# An antibody interface on proteasome subunit beta 1

A helical glutamate, with two aspartates close by, marked the binding site on proteasome subunit beta 1 from the TACK group of archaea. Variants of an antibody Fv were compared at this site. All structures and binding outcomes were computational estimates, and none was measured.

Target: MTTTVGIAVKDGVVLATDKRVTAGYYIAHKRGEKIWKIDDHVAATMSGGVADLQSVLSFLTLRAHEYKIEYKRPIPISALVNYMSLILFYSRPYIYIVHSIIGGVDEEEGAVLYMVDWLGTVTKEKYIATGSGSPYAKGALEVGYREDMTLEDAVDLAIKAVKAAIRNDPGSGEGIDVVVITRKEGFKRVFTTQQKLVLPSL

Starting antibody: VH: QITLKESGPTLVKPTQTLTLTCTFSGFSLSAGIMTASWIRQPPGKALEWLALIRNDDKKSNNPSLKSRLTVTKDTSKNQVVLTMTNMDPVDTATYYCARLELPYYIYYWGQGTLVTVSS VL: DIQMTQSPSSLSTSVGDRVTITCRASQGIYDDLAWYQQKPGKAPKLLIYEASKLQSGVASRFSGSGSGTDFTFTISSLQPEDVATYFCQQIGSPPTTFGQGTKLEIK

Structure prediction before any mutation:
């Protein structure tokens, strides 16, 4: 149960999520974090099965680092997304239960967002919402999105979208985590609600 | 260590224009996501928000005062400036500058400066 | 504009006592409320954000609760260094507005 949001603007991308962690997971999320840093220029949101997400995102992180060592430059985001799509395709008949927003900034495309679903379907969008709270977050994004938005406008809209989901979706809550990715500063967590580490009590 | 310091006149005559400067230390106004704000407190009364300015220069003024207020920033001097026109004795207050951080709470306040408006 | 009504306006009590201060919003603001402490001659300090969340570095004897229109700030066991004025702020609807403050003293 999750709400994740991505917004792309000229100067960068915003990724925002709720922080609710359900008790039943054996893997502790570090302070309810649902945004995975892949490299300084790219990150992914986590919606779906925790083990599946960690497995796939760990492979992507390894590939991104290998690419940077080999070619002395950050991996193109489209290449990373295609690698994710291939992982999901070649895993059949095993189906990863994943929905991820892959967002970042690179030399070829500038600021971009991709959504990758459990079928390996890839779409490129200016704004995306995923998870159980996505109907509420998407409504806020549709009303508020403008093509000429600044990065700060996008941060404000992303927070409003996640708040709308937290207020209406019982599967979303416990605070907000916000990351921006820009060419100048790379990956920067600009806000996260502080909370206790949640561990299964088995 | 982020600090904020207000500067400007402490005594202003009615009808004059007040100009207050807030100097920020410990971070750059040109970096990151931030909102600077001005807030005042008349003696014995509640705090009143006056104006804000974002790093991207988007501005907002309290509607009850909006034609009287101008907020600007000078990133080279790391300063935010409030200008308030047509001062009146009811505008006597302690004036604070402040920094808001996400999700838009005031994490840093200046010490405040008392401005008295009298003949 | 949302009016914030804070009570009491002043309070005098003993070290170790439980202190309760309330704020009421003139309309619903969900949990978009903060509590601040201001000691004489000093800048205000954020204690509680999002109605109930304790700011980093703030003592655990401070707490906040409530949602919608009715909010409560509590000091579980008053300490001598807690002598200050306390006030709330709503950020749920522009313009942001503040309670008038509660002056807390120790007898």
């Amino acid at each position: 149960m999750t709400t994740t949001v991505g917004i792309a603007v000229k100067d960068g991308v915003v990724l925002a999520t709720d922080k609710r962690v359900t008790a039943g997971y054996y893997i502790a999320h570090k302070r309810g974090e649902k945004i995975w840093k892949i490299d300084d220029h790219v990150a992914a949101t986590m919606s779906g099965g925790v083990a599946d997400l960690q497995s796939v995102l760990s492979f992507l992180t390894l590939r991104a680092h290998e690419y940077k060592i080999e070619y002395k430059r950050p991996i193109p985001i489209s290449a990373l997304v295609n690698y994710m799509s291939l992982i999901l395709f070649y895993s059949r008949p095993y189906i990863y239960i994943v929905h991820s927003i892959i967002g970042g900034v690179d030399e070829e495309e500038g600021a971009v967002l991709y959504m990758v679903d459990w079928l390996g379907t890839v779409t490129k969008e200016k704004y995306i919402a995923t998870g159980s709270g996505s109907p509420y977050a998407k409504g806020a994004l549709e009303v508020g999105y403008r093509e000429d938005m600044t990065l700060e406008d996008a941060v404000d809209l992303a927070i409003k979208a996640v708040k709308a989901a937290i207020r209406n979706d019982p599967g979303s809550g416990e605070g907000i985590d916000v990351v921006v990715i820009t060419r100048k500063e790379g990956f920067k967590r600009v806000f996260t609600t502080q909370q206790k580490l949640v561990l299964p009590s088995l | 260590q982020i600090t904020l310091k207000e500067s400007g006149p402490t005594l202003v005559k009615p009808t004059q224009t007040l100009t207050l400067t807030c100097t920020f230390s410990g971070f750059s106004l040109s970096a990151g996501i931030m909102t600077a704000s001005w807030i005042r407190q008349p003696p014995g009364k509640a705090l009143e928000w006056l104006a804000l300015i974002r790093n991207d220069d988007k501005k907002s003024n309290n509607p009850s005062l909006k034609s009287r207020l101008t907020v600007t920033k000078d990133t080279s001097k790391n300063q935010v400036v409030l200008t308030m026109t047509n001062m009146d004795p009811v505008d006597t207050a302690t004036y604070y500058c402040a920094r808001l951080e996400l999700p838009y709470y005031i994490y840093y306040w200046g010490q405040g400066t008392l401005v008295t408006v009298s003949s | 504009d949302i009016q914030m009504t804070q009570s009491p306006s002043s309070l005098s009590t003993s070290v170790g006592d439980r202190v309760t201060i309330t704020c009421r919003a003139s309309q619903g603001i969900y949990d978009d409320l903060a509590w601040y402490q201001q000691k004489p001659g000093k800048a205000p300090k954020l204690l509680i954000y999002e109605a109930s969340k304790l700011q980093s570095g703030v003592a655990s004897r401070f707490s906040g609760s409530g949602s919608g229109t009715d909010f409560t700030f509590t000091i579980s066991s008053l300490q001598p260094e807690d002598v200050a004025t306390y006030f709330c702020q709503q950020i749920g609807s522009p313009p942001t507005t503040f309670g008038q403050g509660t002056k807390l003293e120790i007898k």

Numbering is sequential along each chain. HC and LC mark the antibody's heavy and light chains, and unprefixed residues belong to the target, including that glutamate, Glu152. Each round was judged against the parent sequence, the best design up to that point.

## The heavy chain around Glu152 and Asp153

The HC Ile33Phe/Arg54Tyr variant was modelled as a far weaker binder. HC Ile33 had packed against Glu152 and Val155, while HC Arg54 paired with Asp153. The variant had no reliable pose, so aromatic crowding and loss of charge remained conjectures.

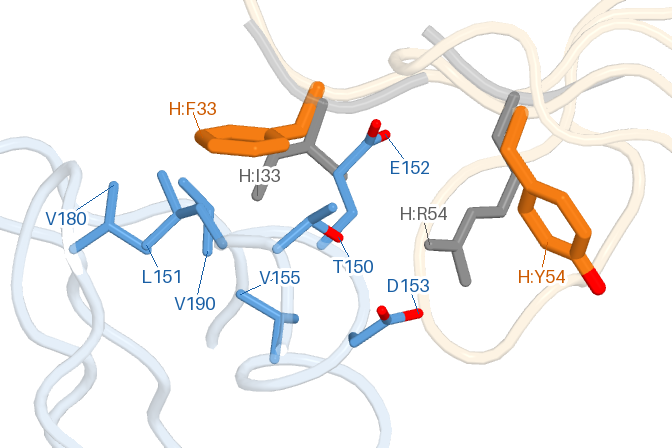
HC Ile33Phe/Arg54Tyr laid onto the parent pose near Glu152, Asp153 and Val155, with old side chains gray, new ones orange and target residues blue. Dashes in these pictures mark polar contacts in a single prediction; the text goes by what most predictions agree on, which may be fewer bonds.

The second round made the swaps HC Asp56Asn/LC Tyr49Leu, and predicted binding declined steeply. HC Asp56 had hydrogen-bonded to Thr150 and Glu152 despite the nearby negative charge, whereas LC Tyr49 only grazed Thr193 and Gln194. Without a dependable model of the complex, the cause stayed unresolved.

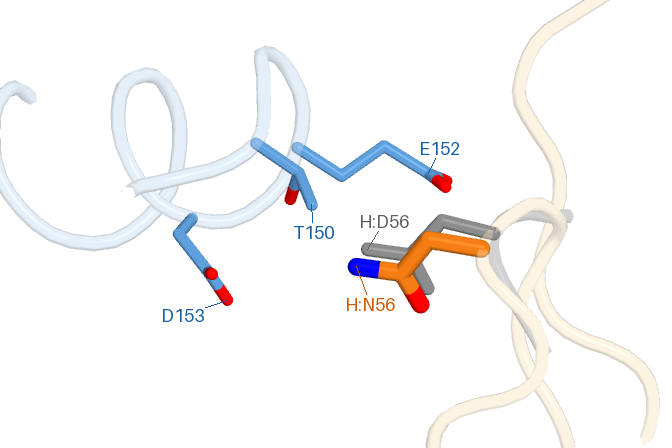
HC Asp56Asn laid onto the parent pose beside Thr150, Glu152 and Asp153.

Next came HC Arg54Asn/Lys59Glu, which badly hurt computed binding. HC Arg54 had bridged to Asp153, while HC Lys59 had no lasting target contact. Making the loop more negative beside an acidic helix was plausibly unfavorable, although this variant could not be placed with confidence either.

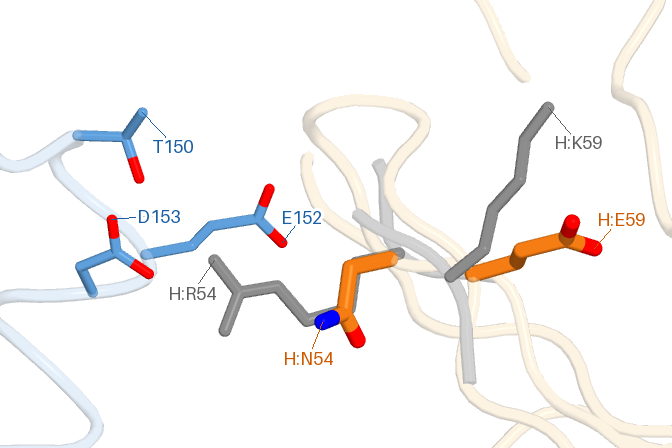
HC Arg54Asn/Lys59Glu laid onto the parent pose near Glu152 and Asp153.

## The light chain beside Thr193

For LC Lys53Phe, the prediction was better binding. The ring kept the lysine's contact with Thr193 and also packed against Glu174, suggesting that a broad, flat side chain suited these loops. Elsewhere, LC Glu50 gained a salt bridge to Lys163. The swap was carried forward.

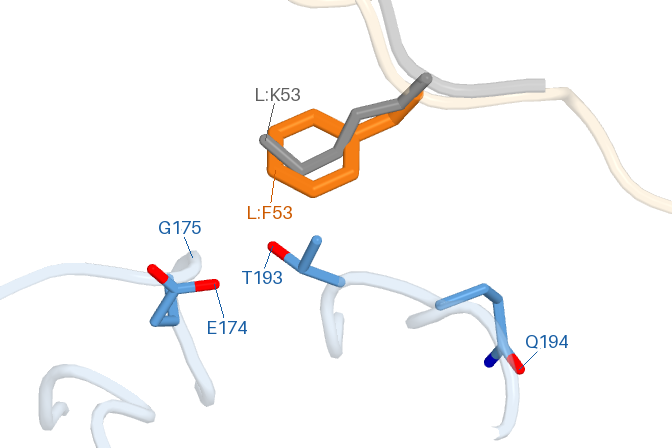
LC Lys53Phe beside Glu174 and Thr193.

## The heavy chain around Glu152 and Asp156

With HC Thr35Arg/Leu102Pro, the modelled hold on the target tightened. Where threonine had made no steady contact, arginine formed salt bridges to Glu152 and Asp156, one helical turn apart. Proline retained Val155 but gave up much of the leucine's hydrophobic packing. The new charge pairs offered a likely explanation, though the swaps were not separated here. Both entered the parent sequence.

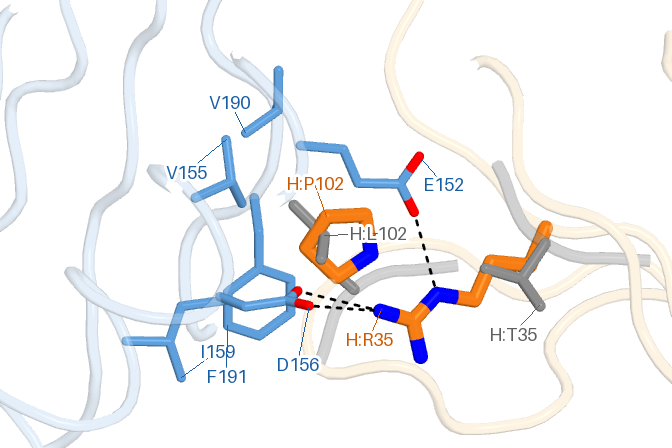
HC Thr35Arg/Leu102Pro with Glu152, Val155, Asp156 and Phe191.

HC Gly32Ala/Arg35Tyr was predicted to be neutral and was not kept. Tyrosine traded both salt bridges for packing on Glu152, while HC Ala32 gained a backbone hydrogen bond to Glu185. These gains may have offset the lost charge.

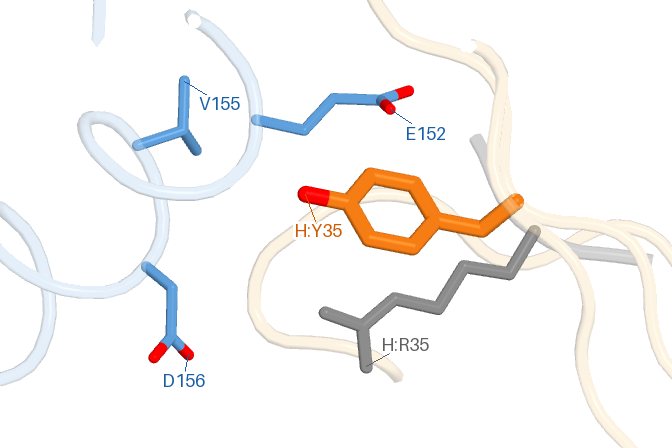
HC Arg35Tyr beside Glu152, Val155 and Asp156.

The HC Arg35Met variant appeared a weaker binder when modelled. Methionine, long but uncharged, made no steady target contact, and HC Arg54 also lost a bridge to Asp156. This single swap supported a contribution from the arginine at HC position 35.

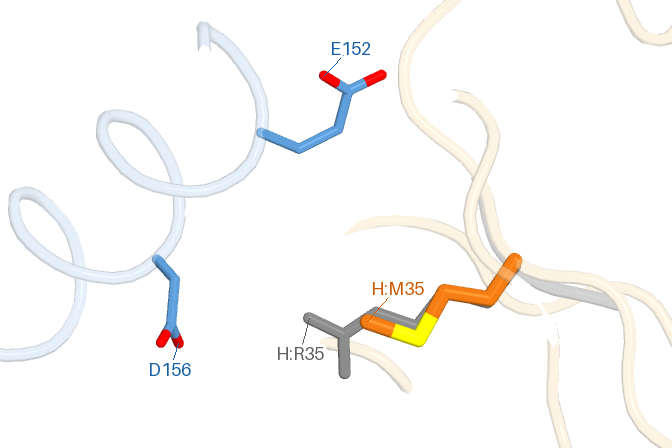
HC Arg35Met near Glu152 and Asp156.

HC Arg54Asn was then made alone, with no appreciable change in predicted binding. Asparagine still packed on Glu152 but lacked the bridges to Glu152, Asp153 and Asp156. The third round's collapse therefore perhaps reflected HC Lys59Glu, or the absence of HC Arg35 at that stage. The parent sequence stood.

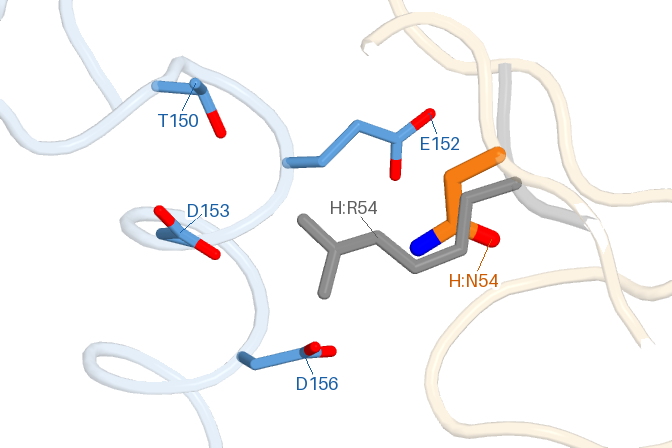
HC Arg54Asn beside Glu152, Asp153 and Asp156.

## The acidic and basic ends of the helix

The following round examined LC Tyr30Gly/Glu50Trp, which scarcely altered computed binding. Glycine surrendered the packing on Arg167, while tryptophan exchanged the Lys163 salt bridge for contacts with Ile159, Lys163, Ile176 and Phe191. Gains and losses possibly cancelled, and neither swap was retained.

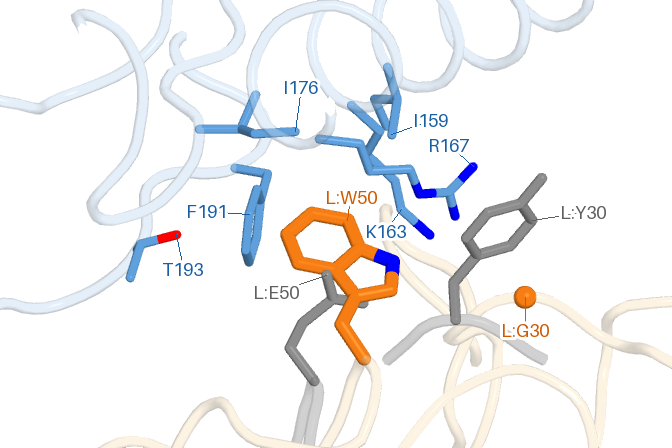
LC Tyr30Gly/Glu50Trp with Ile159, Lys163, Arg167 and Phe191.

For HC Arg54Glu/Tyr104Ile, the prediction was far worse binding. Glutamate put negative charge beside Glu152 and Asp153, and isoleucine lost the tyrosine's hydrogen bond to Asp156. The bridge from HC Arg35 to Glu152 also disappeared. Since neutral HC Asn54 had been tolerated, repulsion seemed a likelier cause than simple loss of the arginine.

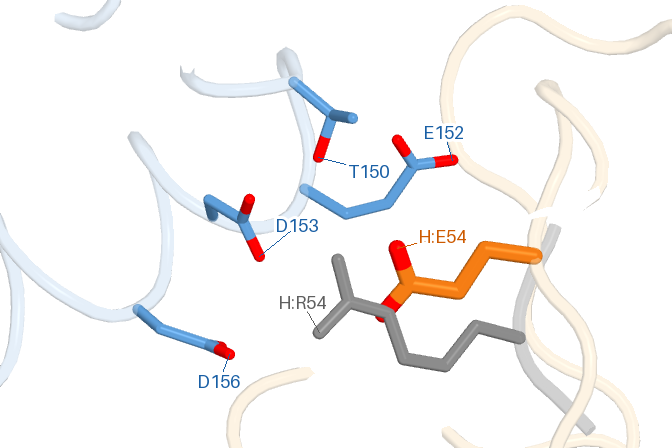
HC Arg54Glu near Glu152, Asp153 and Asp156.

With HC Lys58Ser/Tyr104Leu, the modelled hold was essentially unchanged, and the parent sequence remained. A salt bridge to Asp153 and the hydrogen bond to Asp156 were lost, and neither new residue engaged the target. Both contacts thus appeared dispensable in this background.

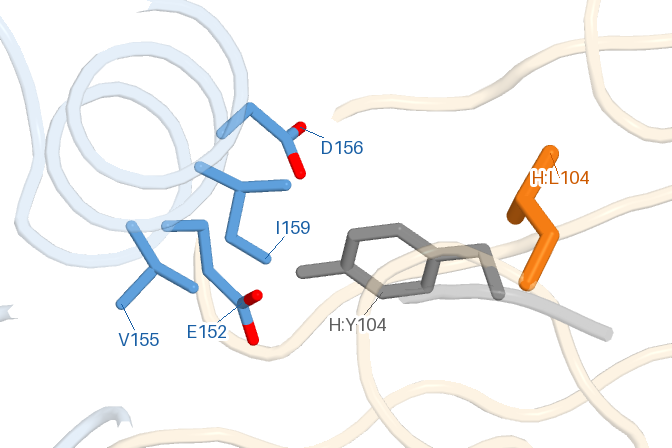
HC Tyr104Leu near Asp156 and Ile159.

HC Arg35Lys/LC Tyr30Asp was predicted to be detrimental. Lysine bridged only to Asp156, whereas arginine's broader guanidinium group had also reached Glu152. LC Asp30 kept the packing on Arg167 and added a salt bridge, so suspicion fell mainly on the lysine.

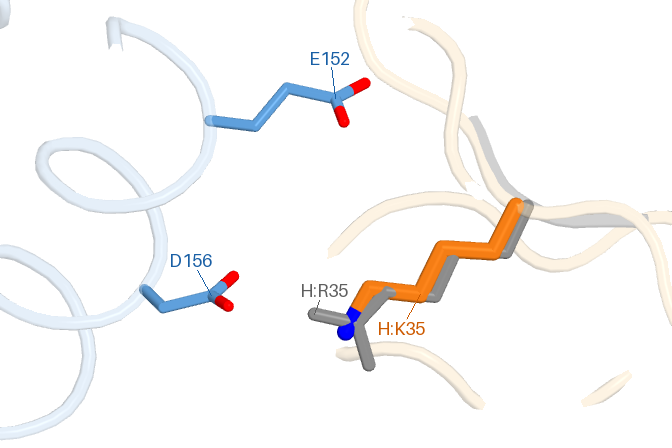
HC Arg35Lys beside Glu152 and Asp156.

The HC Tyr104Leu/LC Tyr30Phe variant seemed no different as a binder in the model and was set aside. Leucine again forfeited the Asp156 hydrogen bond, while phenylalanine still lay against Arg167. Neither tyrosine hydroxyl appeared necessary.

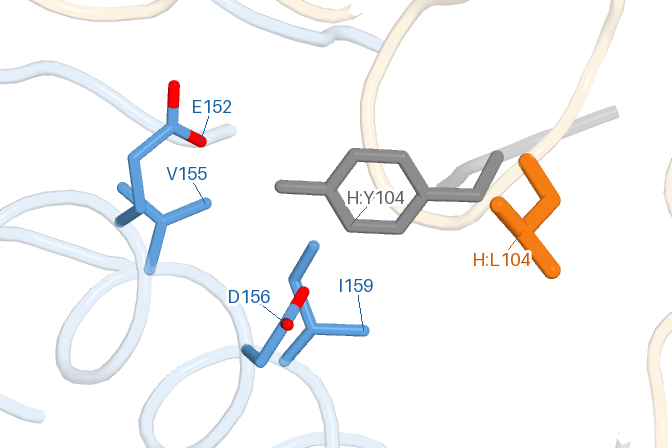
HC Tyr104Leu with Val155, Asp156 and Ile159.

## The flanks near Glu185 and Arg167

The swaps HC Ala31Glu/Gly32Ser followed, and predicted binding improved. Both original residues had merely brushed Glu185. Glutamate now paired with Lys188, despite lying near the like charge of Glu185, and serine hydrogen-bonded to Glu185 through backbone and side chain. HC Ser30 added a backbone hydrogen bond to Lys184. This polar network probably anchored the loop, though neither swap could be credited alone. Both joined the parent sequence.

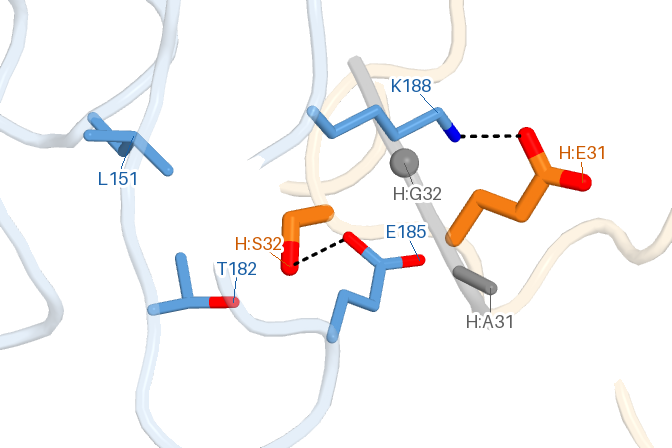
HC Ala31Glu/Gly32Ser near Glu185 and Lys188, with the previous binder laid onto the new pose.

LC Tyr30Asp, examined alone, left computed binding about the same and was not adopted. It added a salt bridge to the existing packing on Arg167, but LC Asp32 lost its own, so the target's arginine effectively changed partners. This result further implicated HC Arg35Lys in the earlier decline.

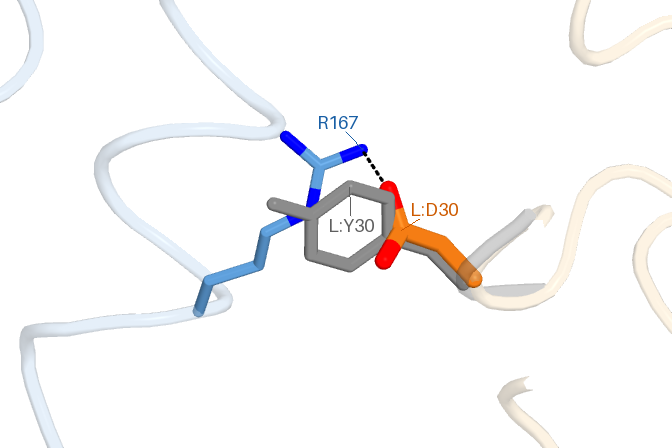
LC Tyr30Asp beside Arg167.

## The interface as a whole

The best design combined HC Ala31Glu/Gly32Ser/Thr35Arg/Leu102Pro with LC Lys53Phe. Its interface was modelled with confidence, and it was predicted to bind far better than the starting antibody.

Final antibody: VH: QITLKESGPTLVKPTQTLTLTCTFSGFSLSESIMRASWIRQPPGKALEWLALIRNDDKKSNNPSLKSRLTVTKDTSKNQVVLTMTNMDPVDTATYYCARLEPPYYIYYWGQGTLVTVSS VL: DIQMTQSPSSLSTSVGDRVTITCRASQGIYDDLAWYQQKPGKAPKLLIYEASFLQSGVASRFSGSGSGTDFTFTISSLQPEDVATYFCQQIGSPPTTFGQGTKLEIK

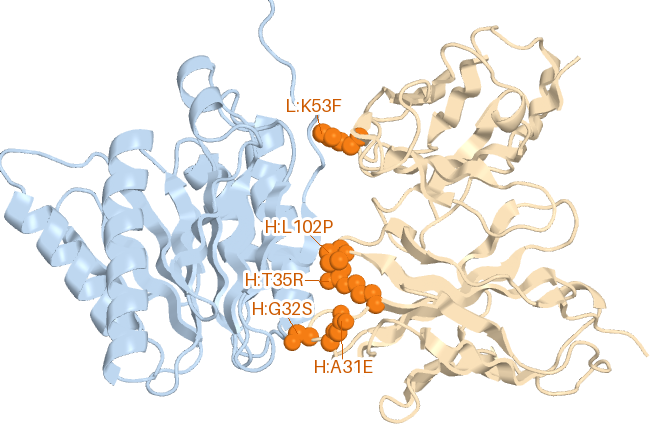
The final complex, with the target pale blue, the binder pale orange and side chains that differ from the start as orange spheres.

The predictions favored a binder that matched the charges along the target helix. At the acidic end, they preferred HC Arg35 spanning Glu152 and Asp156, and at the basic end, acidic LC residues 31, 32 and 50 met Lys163 and Arg167. HC Ile33, HC Pro102 and HC Pro103 covered the hydrophobic surface of Val155, Ile159, Val190 and Phe191. The flanks favored an aromatic ring at LC position 53 and the polar pair HC Glu31 and HC Ser32 facing Lys188 and Glu185.

HC positions 58 and 104 and LC position 30 appeared more permissive. The predictions argued against methionine or lysine at HC position 35 and against added negative charge around HC position 54. They also suggested caution at HC Ile33, HC Asp56 and LC Tyr49, which were changed only in pairs of swaps that fared poorly.